Reading an acidic helical face: antibody edits against an acyl carrier protein

The target is an acyl carrier protein from Burkholderia ubonensis, and the binder is an antibody Fv made of a heavy chain (VH) and a light chain (VL). Structures and outcomes alike are computed here; nothing has been measured. Binder residues are numbered sequentially along each chain.

Target sequence: MVATLVRDLLVRFLKIDAGAVSDERPFFDLGMDSVSAVEFSDQLDACFALDLHVDTIFDYPSVASLTGYLLERLAAARAPHEPAGAAGQADAALPIDELSALLRQEMGDD
Starting VH and VL: VH: EVQLVESGGGLVQPGGSLRLSCAASGFSISIGQIHWVRQAPGKGLEWVGWIYVPDGVTDYADSVKGRFTISADTSKNTAYLQMNSLRAEDTAVYYCARGALSLSYWGQGTLVTVSS VL: DIQMTQSPSSLSASVGDRVTITCRASQDIHKLLAWYQQKPGKAPKLLIYSASKLESGVPSRFSGSGSGTDFTLTISSLQPEDFATYYCQQGLDDKLTFGQGTKVEIK

Here is the predicted structure of the unmutated complex.
Amino acid sequence: MVATLVRDLLVRFLKIDAGAVSDERPFFDLGMDSVSAVEFSDQLDACFALDLHVDTIFDYPSVASLTGYLLERLAAARAPHEPAGAAGQADAALPIDELSALLRQEMGDD
Amino acid sequence: EVQLVESGGGLVQPGGSLRLSCAASGFSISIGQIHWVRQAPGKGLEWVGWIYVPDGVTDYADSVKGRFTISADTSKNTAYLQMNSLRAEDTAVYYCARGALSLSYWGQGTLVTVSS
Amino acid sequence: DIQMTQSPSSLSASVGDRVTITCRASQDIHKLLAWYQQKPGKAPKLLIYSASKLESGVPSRFSGSGSGTDFTLTISSLQPEDFATYYCQQGLDDKLTFGQGTKVEIK
Repeated sequence: MVATLVRDLLVRFLKIDAGAVSDERPFFDLGMDSVSAVEFSDQLDACFALDLHVDTIFDYPSVASLTGYLLERLAAARAPHEPAGAAGQADAALPIDELSALLRQEMGDD
Repeated sequence: EVQLVESGGGLVQPGGSLRLSCAASGFSISIGQIHWVRQAPGKGLEWVGWIYVPDGVTDYADSVKGRFTISADTSKNTAYLQMNSLRAEDTAVYYCARGALSLSYWGQGTLVTVSS
Repeated sequence: DIQMTQSPSSLSASVGDRVTITCRASQDIHKLLAWYQQKPGKAPKLLIYSASKLESGVPSRFSGSGSGTDFTLTISSLQPEDFATYYCQQGLDDKLTFGQGTKVEIK
């Protein structure tokens, strides 16, 4: 489900045909540049609440690679054994079902 | 823990060559970019060049273009700076760094002295 | 090439002072600006990225602002560990360019 959220955000953000997006195709081949990468990173962080660094888009520049990273970050945010982050872990991430609903709401009736 | 460790600095004569290494740990260099930044004694920071390791694309500052070459060996998790035709003005501490639009992780640097 | 000009080149300040450093780009770089702190004999440390976003682990007394060509780093209450040289850096193109630096010295 994370990959579906990433694809839907990408399609809406770049205003491209969903058929142009494959999981391995680099975002920069779809028209993303440094400025739009910063903006996309901000939208991803609004959806996932993971405090994503801007470099994330450059390190994981495809749906497949970014999804893998987001799944790792979501799993780490839910780990109960780390006392340093315990106070904020539940607030740092949403369940996938809530993220899906939020994404549909943000996309409107499109 | 993300770490970068430079090595290979030393004294070299003008016109000589030197290869610096940037050994990475705590992350794979096969993802993302490695940059080289230098600092002459008592001077500011000067970007030298970068490599985007996945596709091997590089770029360089005009001051070193044609003389310096950046490469990576993913099997050793190490990036390299090959410096040829060295000049006195290349004397600096050389840092490798990880990031894209900004450089989040830096090594401690290695000193290169170009002198007769 | 994009030129980055910092002001001032140096300043003297006391612990507790509010310090402001400016950086000007030779062209519009949007919000693609970073700030670094460097202490003698040490590597630079990233403080601020994307003009105003605080790097993890950096104290909240550091803040950045601006967009386009004019940017500011502010230290709201200078601490003894903040005496250092500060650099701005543009990230618009793949040739990262640094400002010349601003040295913050103890008065």

The site is mostly helical and mixes two characters. Glu39, Asp42, Asp55 and Asp59 of the target supply negative charge, while Val35, Val38, Val54 and Phe58 supply greasy surface. Ser34, His53 and Tyr60 add polar groups. In the starting model, VH Arg98 forms a salt bridge with Asp59 and VL Lys53 forms one with Asp42. VL Leu32 lies against Ser34, Val35 and Val38, VL Tyr49 covers His53 and Val54, and VL Glu55 hydrogen-bonds to His53. Each variant below is built on the best design so far and compared with it.

The first variant carries one edit in CDR-H3, VH Ala100→Leu. Here's the takeaway: predicted binding deteriorates badly, so the starting design stays. Ala100 makes a backbone hydrogen bond to Asp55 and sits against Phe58. With leucine, the model finds no reliable placement. The larger side chain may not fit where alanine does.

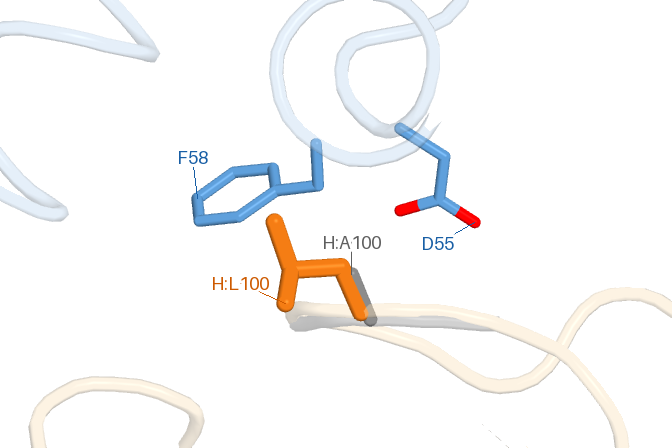
VH Ala100→Leu near target Asp55 and Phe58, with the old side chain gray, the new one orange and the target's residues blue, laid onto the earlier pose. In every panel, a dashed line is a polar contact in that particular model; the text follows the consensus of the predictions, so the two can differ.

Next comes VH Tyr52→Arg in CDR-H2. For binding to the target, this edit is predicted to be beneficial, and it is carried forward. Tyr52 only grazes Phe58 and Pro61, whereas Arg52 lies against Phe28. Its positive charge may also suit this acidic protein, though no salt bridge is modelled.

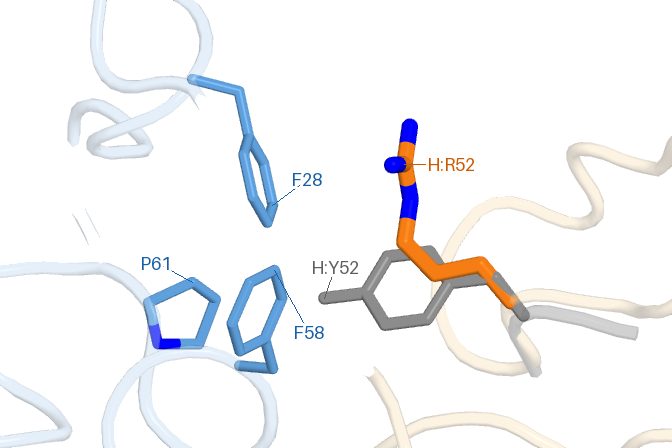
VH Tyr52→Arg near target Phe28, Phe58 and Pro61.

Three edits now arrive together: VH Leu101→Lys, VL Leu32→Ile and VL Ser50→Thr. Flag on the trio: a predicted affinity gain, and all three are kept. Leu101 rests on Phe58 and makes a backbone hydrogen bond to Asp55. Lys101 stays against Phe58 and gains a hydrogen bond to Ser34. Ile32 keeps its predecessor's contacts with Ser34, Val35 and Val38, and residue 50 still only brushes Val38 and Val54. The new hydrogen bond is the clearest change, but the edits are not tested separately.

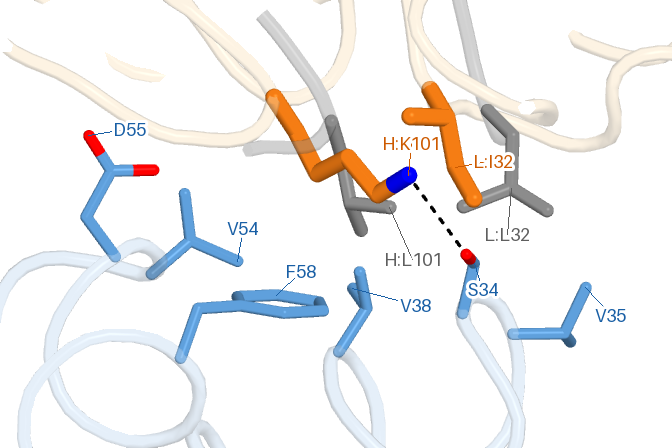
VH Leu101→Lys and VL Leu32→Ile near target Ser34, Val35, Val38, Val54, Asp55 and Phe58.

The following variant changes three light-chain positions: VL His30→Leu, VL Ile32→Phe and VL Tyr49→Thr. In silico, the combination should lower affinity for the target by a large margin, so it is dropped. His30 rests on Val35, Ile32 on Ser34, Val35 and Val38, and Tyr49 on His53 and Val54. None of these contacts can be traced with confidence afterwards. Threonine offers less surface than tyrosine, which may contribute, but the three effects cannot be separated.

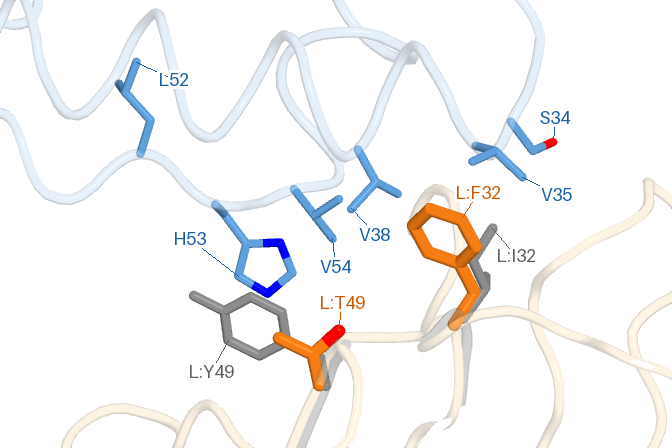
VL Ile32→Phe and Tyr49→Thr near target Ser34, Val35, Val38, Leu52, His53 and Val54, laid onto the earlier pose.

Another trio combines VH Gly32→Leu, VL Tyr49→Leu and VL Gly91→Val. The predicted affinity flag is down, and steeply; the best design so far is unchanged. Gly32 lightly meets Asp59, Gly91 lightly meets Ser34, and Tyr49 covers His53 and Val54. The model loses its grip on the whole arrangement. Two glycines gain bulk while an aromatic ring disappears, and any of these changes could be responsible.

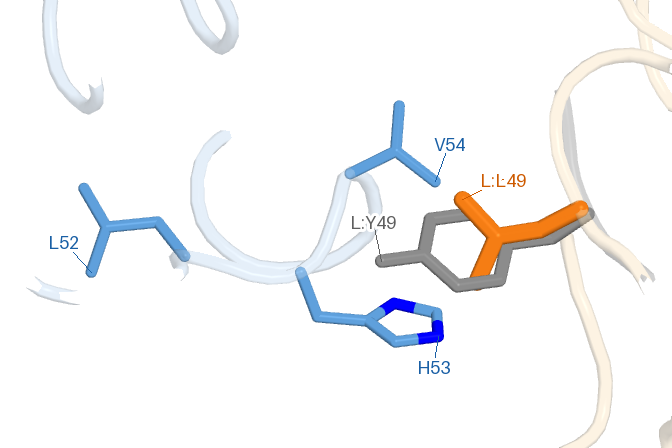
VL Tyr49→Leu near target Leu52, His53 and Val54, laid onto the earlier pose.

Attention moves to heavy-chain loop positions without steady target contacts: VH Ser30→Asn, VH Pro54→Met and VH Val57→Ser. Here's the takeaway for the set: predicted binding deteriorates sharply, and none is kept. The three residues have no steady contacts before or after. What does vanish is the contact between neighboring VH Ile31 and Tyr60. An indirect effect on the loops is possible, but the contacts do not identify which edit causes it.

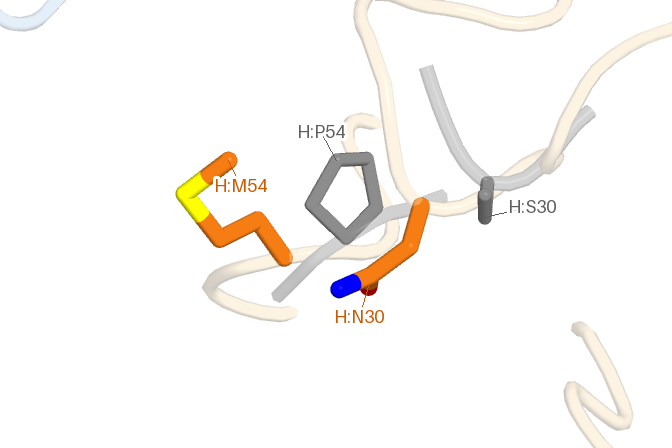
VH Ser30→Asn and Pro54→Met, with no target residue close enough to be drawn.

The next variant joins VH Gln33→Trp, VH Arg98→Tyr and VL Thr50→Tyr. For binding to the target, the group is predicted to be strongly detrimental, and it is set aside. Arg98 holds the salt bridge with Asp59, while Gln33 and Thr50 make only slight contacts, with Phe58 and with Val38 and Val54. Tyrosine at 98 lacks the positive charge needed to pair with Asp59. That is a plausible cause, though two other bulky aromatics arrive with it.

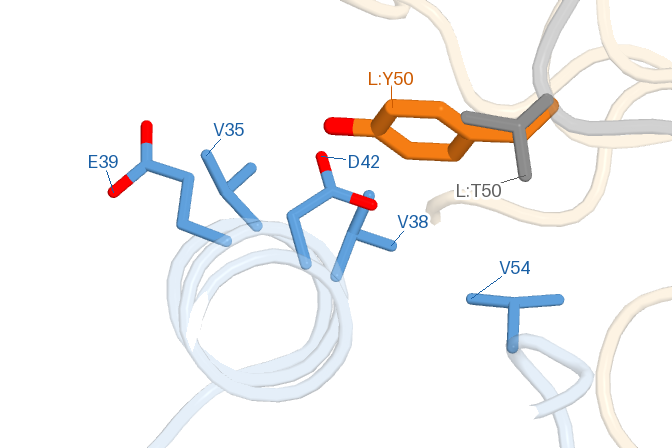
VL Thr50→Tyr near target Val35, Val38, Glu39, Asp42 and Val54, laid onto the earlier pose.

VH Gly99→Arg is tested alone. Flag on this edit: a large predicted affinity loss, so glycine remains. Gly99 sits lightly beside Asp55 in CDR-H3. An added positive charge might look attractive there, yet the model gives no trustworthy pose. The likeliest reading is that a long side chain is too much for this spot.

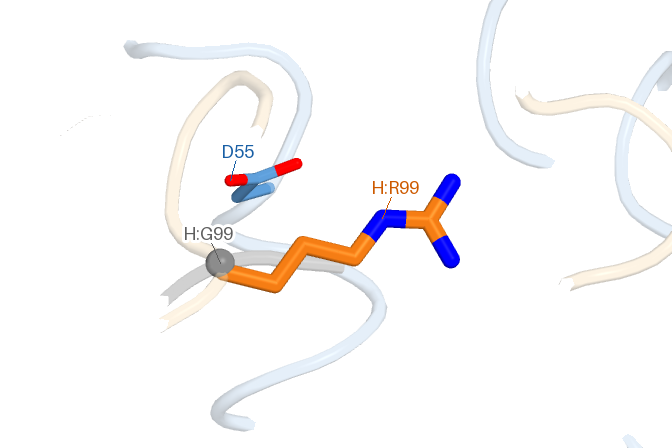
VH Gly99→Arg near target Asp55, laid onto the earlier pose.

Also in CDR-H3, VH Ser104→His is a single edit. In silico, it should lower affinity for the target considerably, and serine is retained. Ser104 lightly meets His53 and Asp55. Histidine is still polar, so its greater size is the more likely problem, but without a dependable pose this remains a guess.

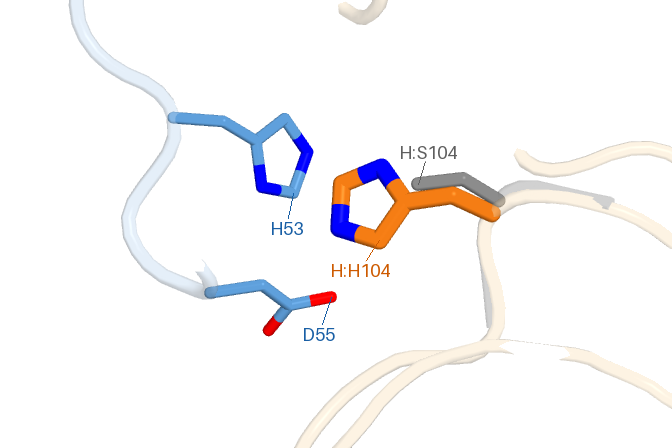
VH Ser104→His near target His53 and Asp55, laid onto the earlier pose.

At the greasy patch, VL Ile32→Thr is made on its own. The predicted affinity flag is firmly down, and isoleucine stays. Ile32 lies against Ser34, Val35 and Val38. Threonine is smaller and more polar, so it probably offers the two valines less hydrophobic cover.

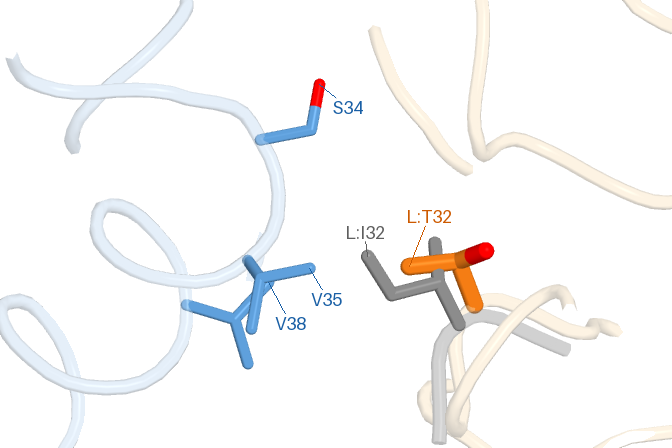
VL Ile32→Thr near target Ser34, Val35 and Val38.

Three more edits come as a group: VH Ala100→Tyr, VL Thr50→Ile and VL Glu55→Ala. Here's the takeaway: predicted binding deteriorates heavily, and the group is discarded. Ala100 gives way to a much larger residue, as it did with leucine. Meanwhile, alanine at 55 cannot replace the side-chain hydrogen bond to His53. Either change could matter, and the variant does not tell them apart.

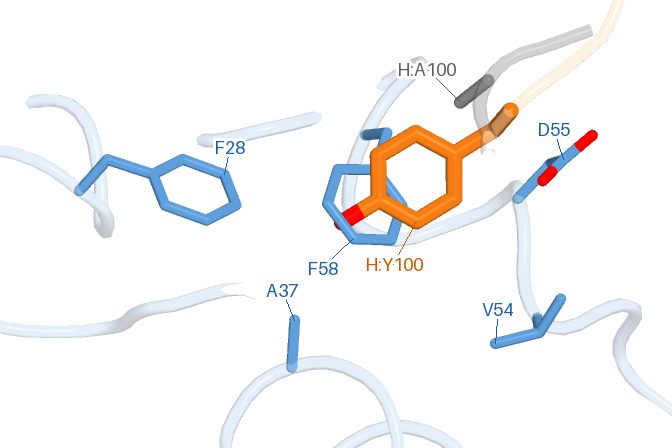
VH Ala100→Tyr near target Phe28, Ala37, Val54, Asp55 and Phe58, laid onto the earlier pose.

VL His30→Leu now appears alone. For binding to the target, it is predicted to be highly detrimental, so histidine is kept. His30 rests on Val35, a contact leucine might be expected to preserve. The contacts therefore don't explain the result; they show only that the model loses a confident placement.

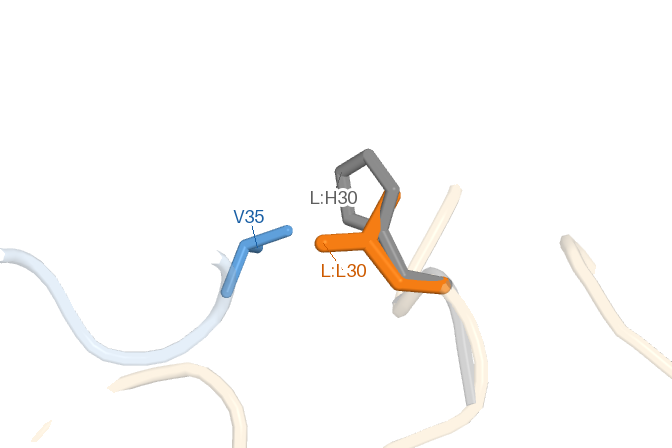
VL His30→Leu near target Val35, laid onto the earlier pose.

VL Glu55→Leu is another single edit. Flag: a large predicted affinity loss, and glutamate remains. Glu55 hydrogen-bonds to His53. Leucine's side chain cannot form such a bond, which is a reasonable explanation for the drop.

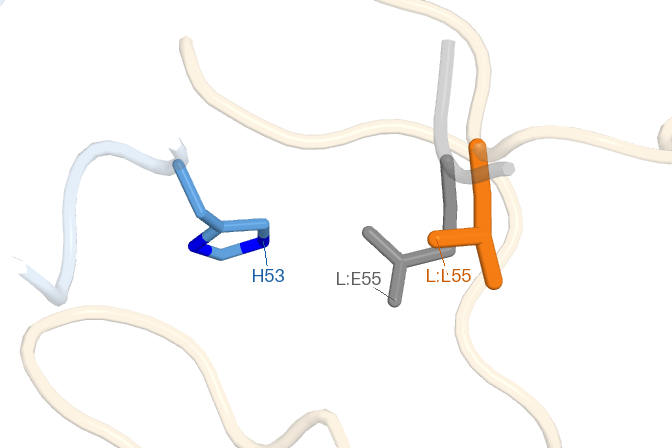
VL Glu55→Leu near target His53, laid onto the earlier pose.

The same light-chain edit returns with two in CDR-H3: VH Ser102→Ala, VH Ser104→Leu and VL Glu55→Leu. In silico, the combination should lower affinity for the target greatly, and it goes no further. Both serines sit lightly against His53 and Asp55, and Ser102 also meets Val54. Since Glu55→Leu alone is predicted to be just as harmful in kind, this variant says little about either serine.

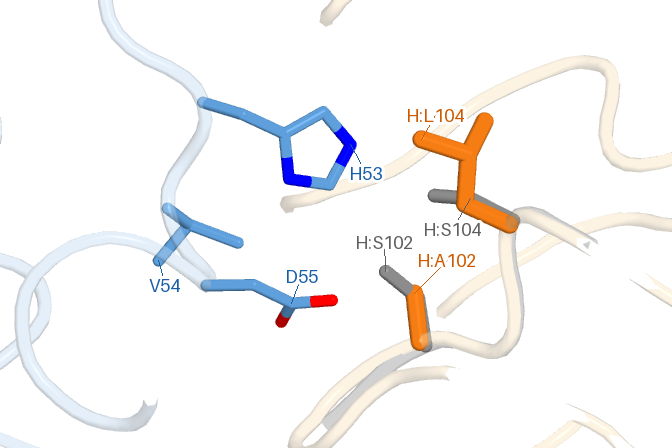
VH Ser102→Ala and Ser104→Leu near target His53, Val54 and Asp55, laid onto the earlier pose.

A further trio contains VH Gly32→Asn, VH Ser102→Asp and VL Thr50→Ser. The predicted affinity flag is down by a wide margin, leaving the best design so far in place. Asp102 would bring negative charge close to Asp55, so repulsion is a sensible suspicion. Still, Gly32 and Thr50 change too, and no single edit can be blamed.

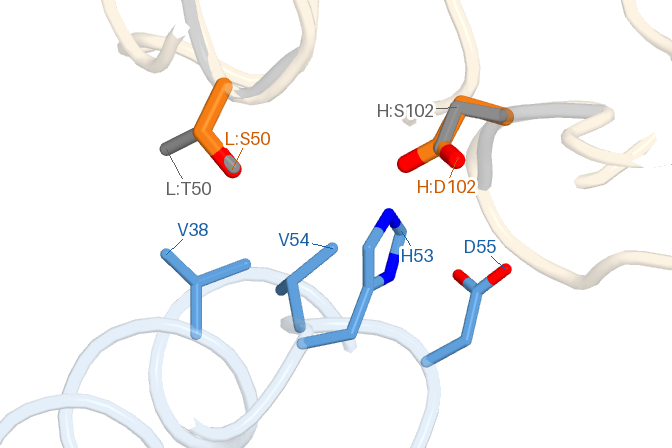
VH Ser102→Asp and VL Thr50→Ser near target Val38, His53, Val54 and Asp55, laid onto the earlier pose.

Next are VH Ser102→Ala, VL Lys31→Arg and VL Glu55→Gln. Here's the takeaway: predicted binding improves, and all three edits are carried forward. Lys31 has no steady target contact, while Arg31 forms a salt bridge with Asp42. Gln55 keeps the hydrogen bond to His53, and Ala102 still lightly meets His53 and Asp55. The new charge pairing is the most visible gain, though the edits are not isolated.

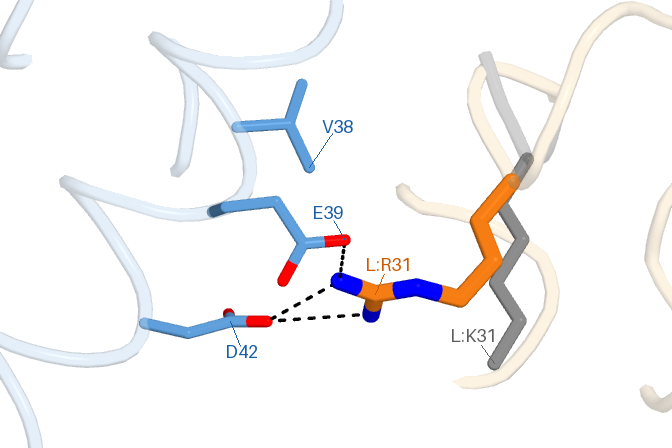
VL Lys31→Arg near target Val38, Glu39 and Asp42.

VL Tyr49→Phe removes one hydroxyl group. For binding to the target, it is predicted to be detrimental, plainly but not drastically, and tyrosine stays. Phe49 still covers His53 and Val54, so the listed contacts don't account for the loss. The missing polar group may matter.

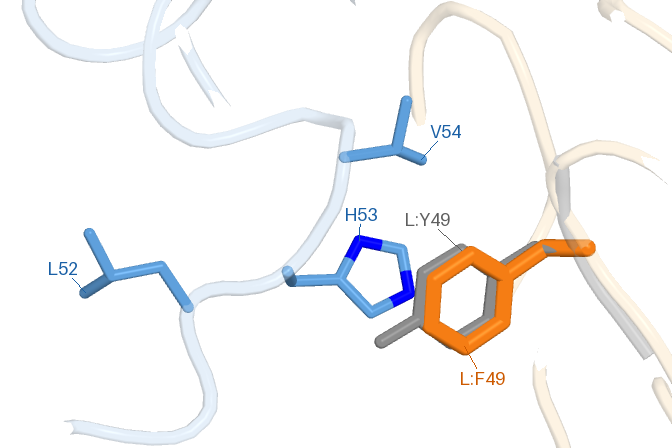
VL Tyr49→Phe near target Leu52, His53 and Val54.

The overall best design therefore carries VH Tyr52→Arg, Leu101→Lys and Ser102→Ala, with VL Lys31→Arg, Leu32→Ile, Ser50→Thr and Glu55→Gln. It is predicted to be far better than the start, with moderate confidence in its interface.

Final VH and VL: VH: EVQLVESGGGLVQPGGSLRLSCAASGFSISIGQIHWVRQAPGKGLEWVGWIRVPDGVTDYADSVKGRFTISADTSKNTAYLQMNSLRAEDTAVYYCARGAKALSYWGQGTLVTVSS VL: DIQMTQSPSSLSASVGDRVTITCRASQDIHRILAWYQQKPGKAPKLLIYTASKLQSGVPSRFSGSGSGTDFTLTISSLQPEDFATYYCQQGLDDKLTFGQGTKVEIK

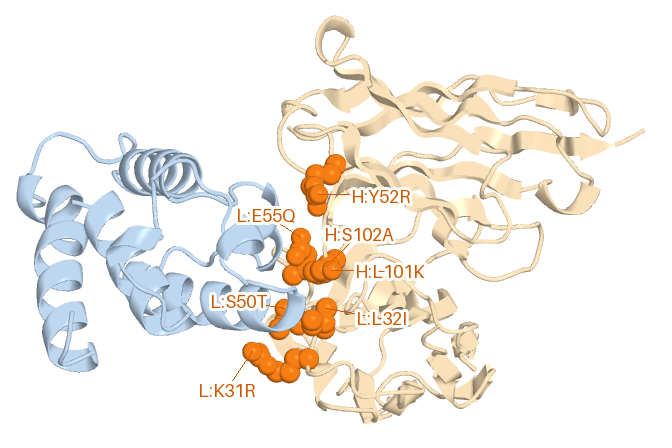
The whole final complex, with the target pale blue, the binder pale orange and the side chains that differ from the start shown as orange spheres.

What does this target want from a binder? The predictions favor positive charge facing its acids: VH Arg98 toward Asp59, and VL Arg31 and Lys53 toward Asp42. They favor a branched aliphatic residue at VL 32 against Val35 and Val38, with threonine a poor substitute. VL 55 needs a side chain that can hydrogen-bond to His53: glutamate and glutamine both keep that bond, while leucine fails alone. VL Tyr49 is best left intact, and VL His30 should not become leucine, even though the reason is unclear. In CDR-H3, Lys101 adds a hydrogen bond to Ser34, while positions 99, 100 and 104 favor the small residues already there. Avoid bulk at those three positions, and be wary of negative charge at VH 102 and of changes to the outlying VH loops, where the evidence comes only from combined edits.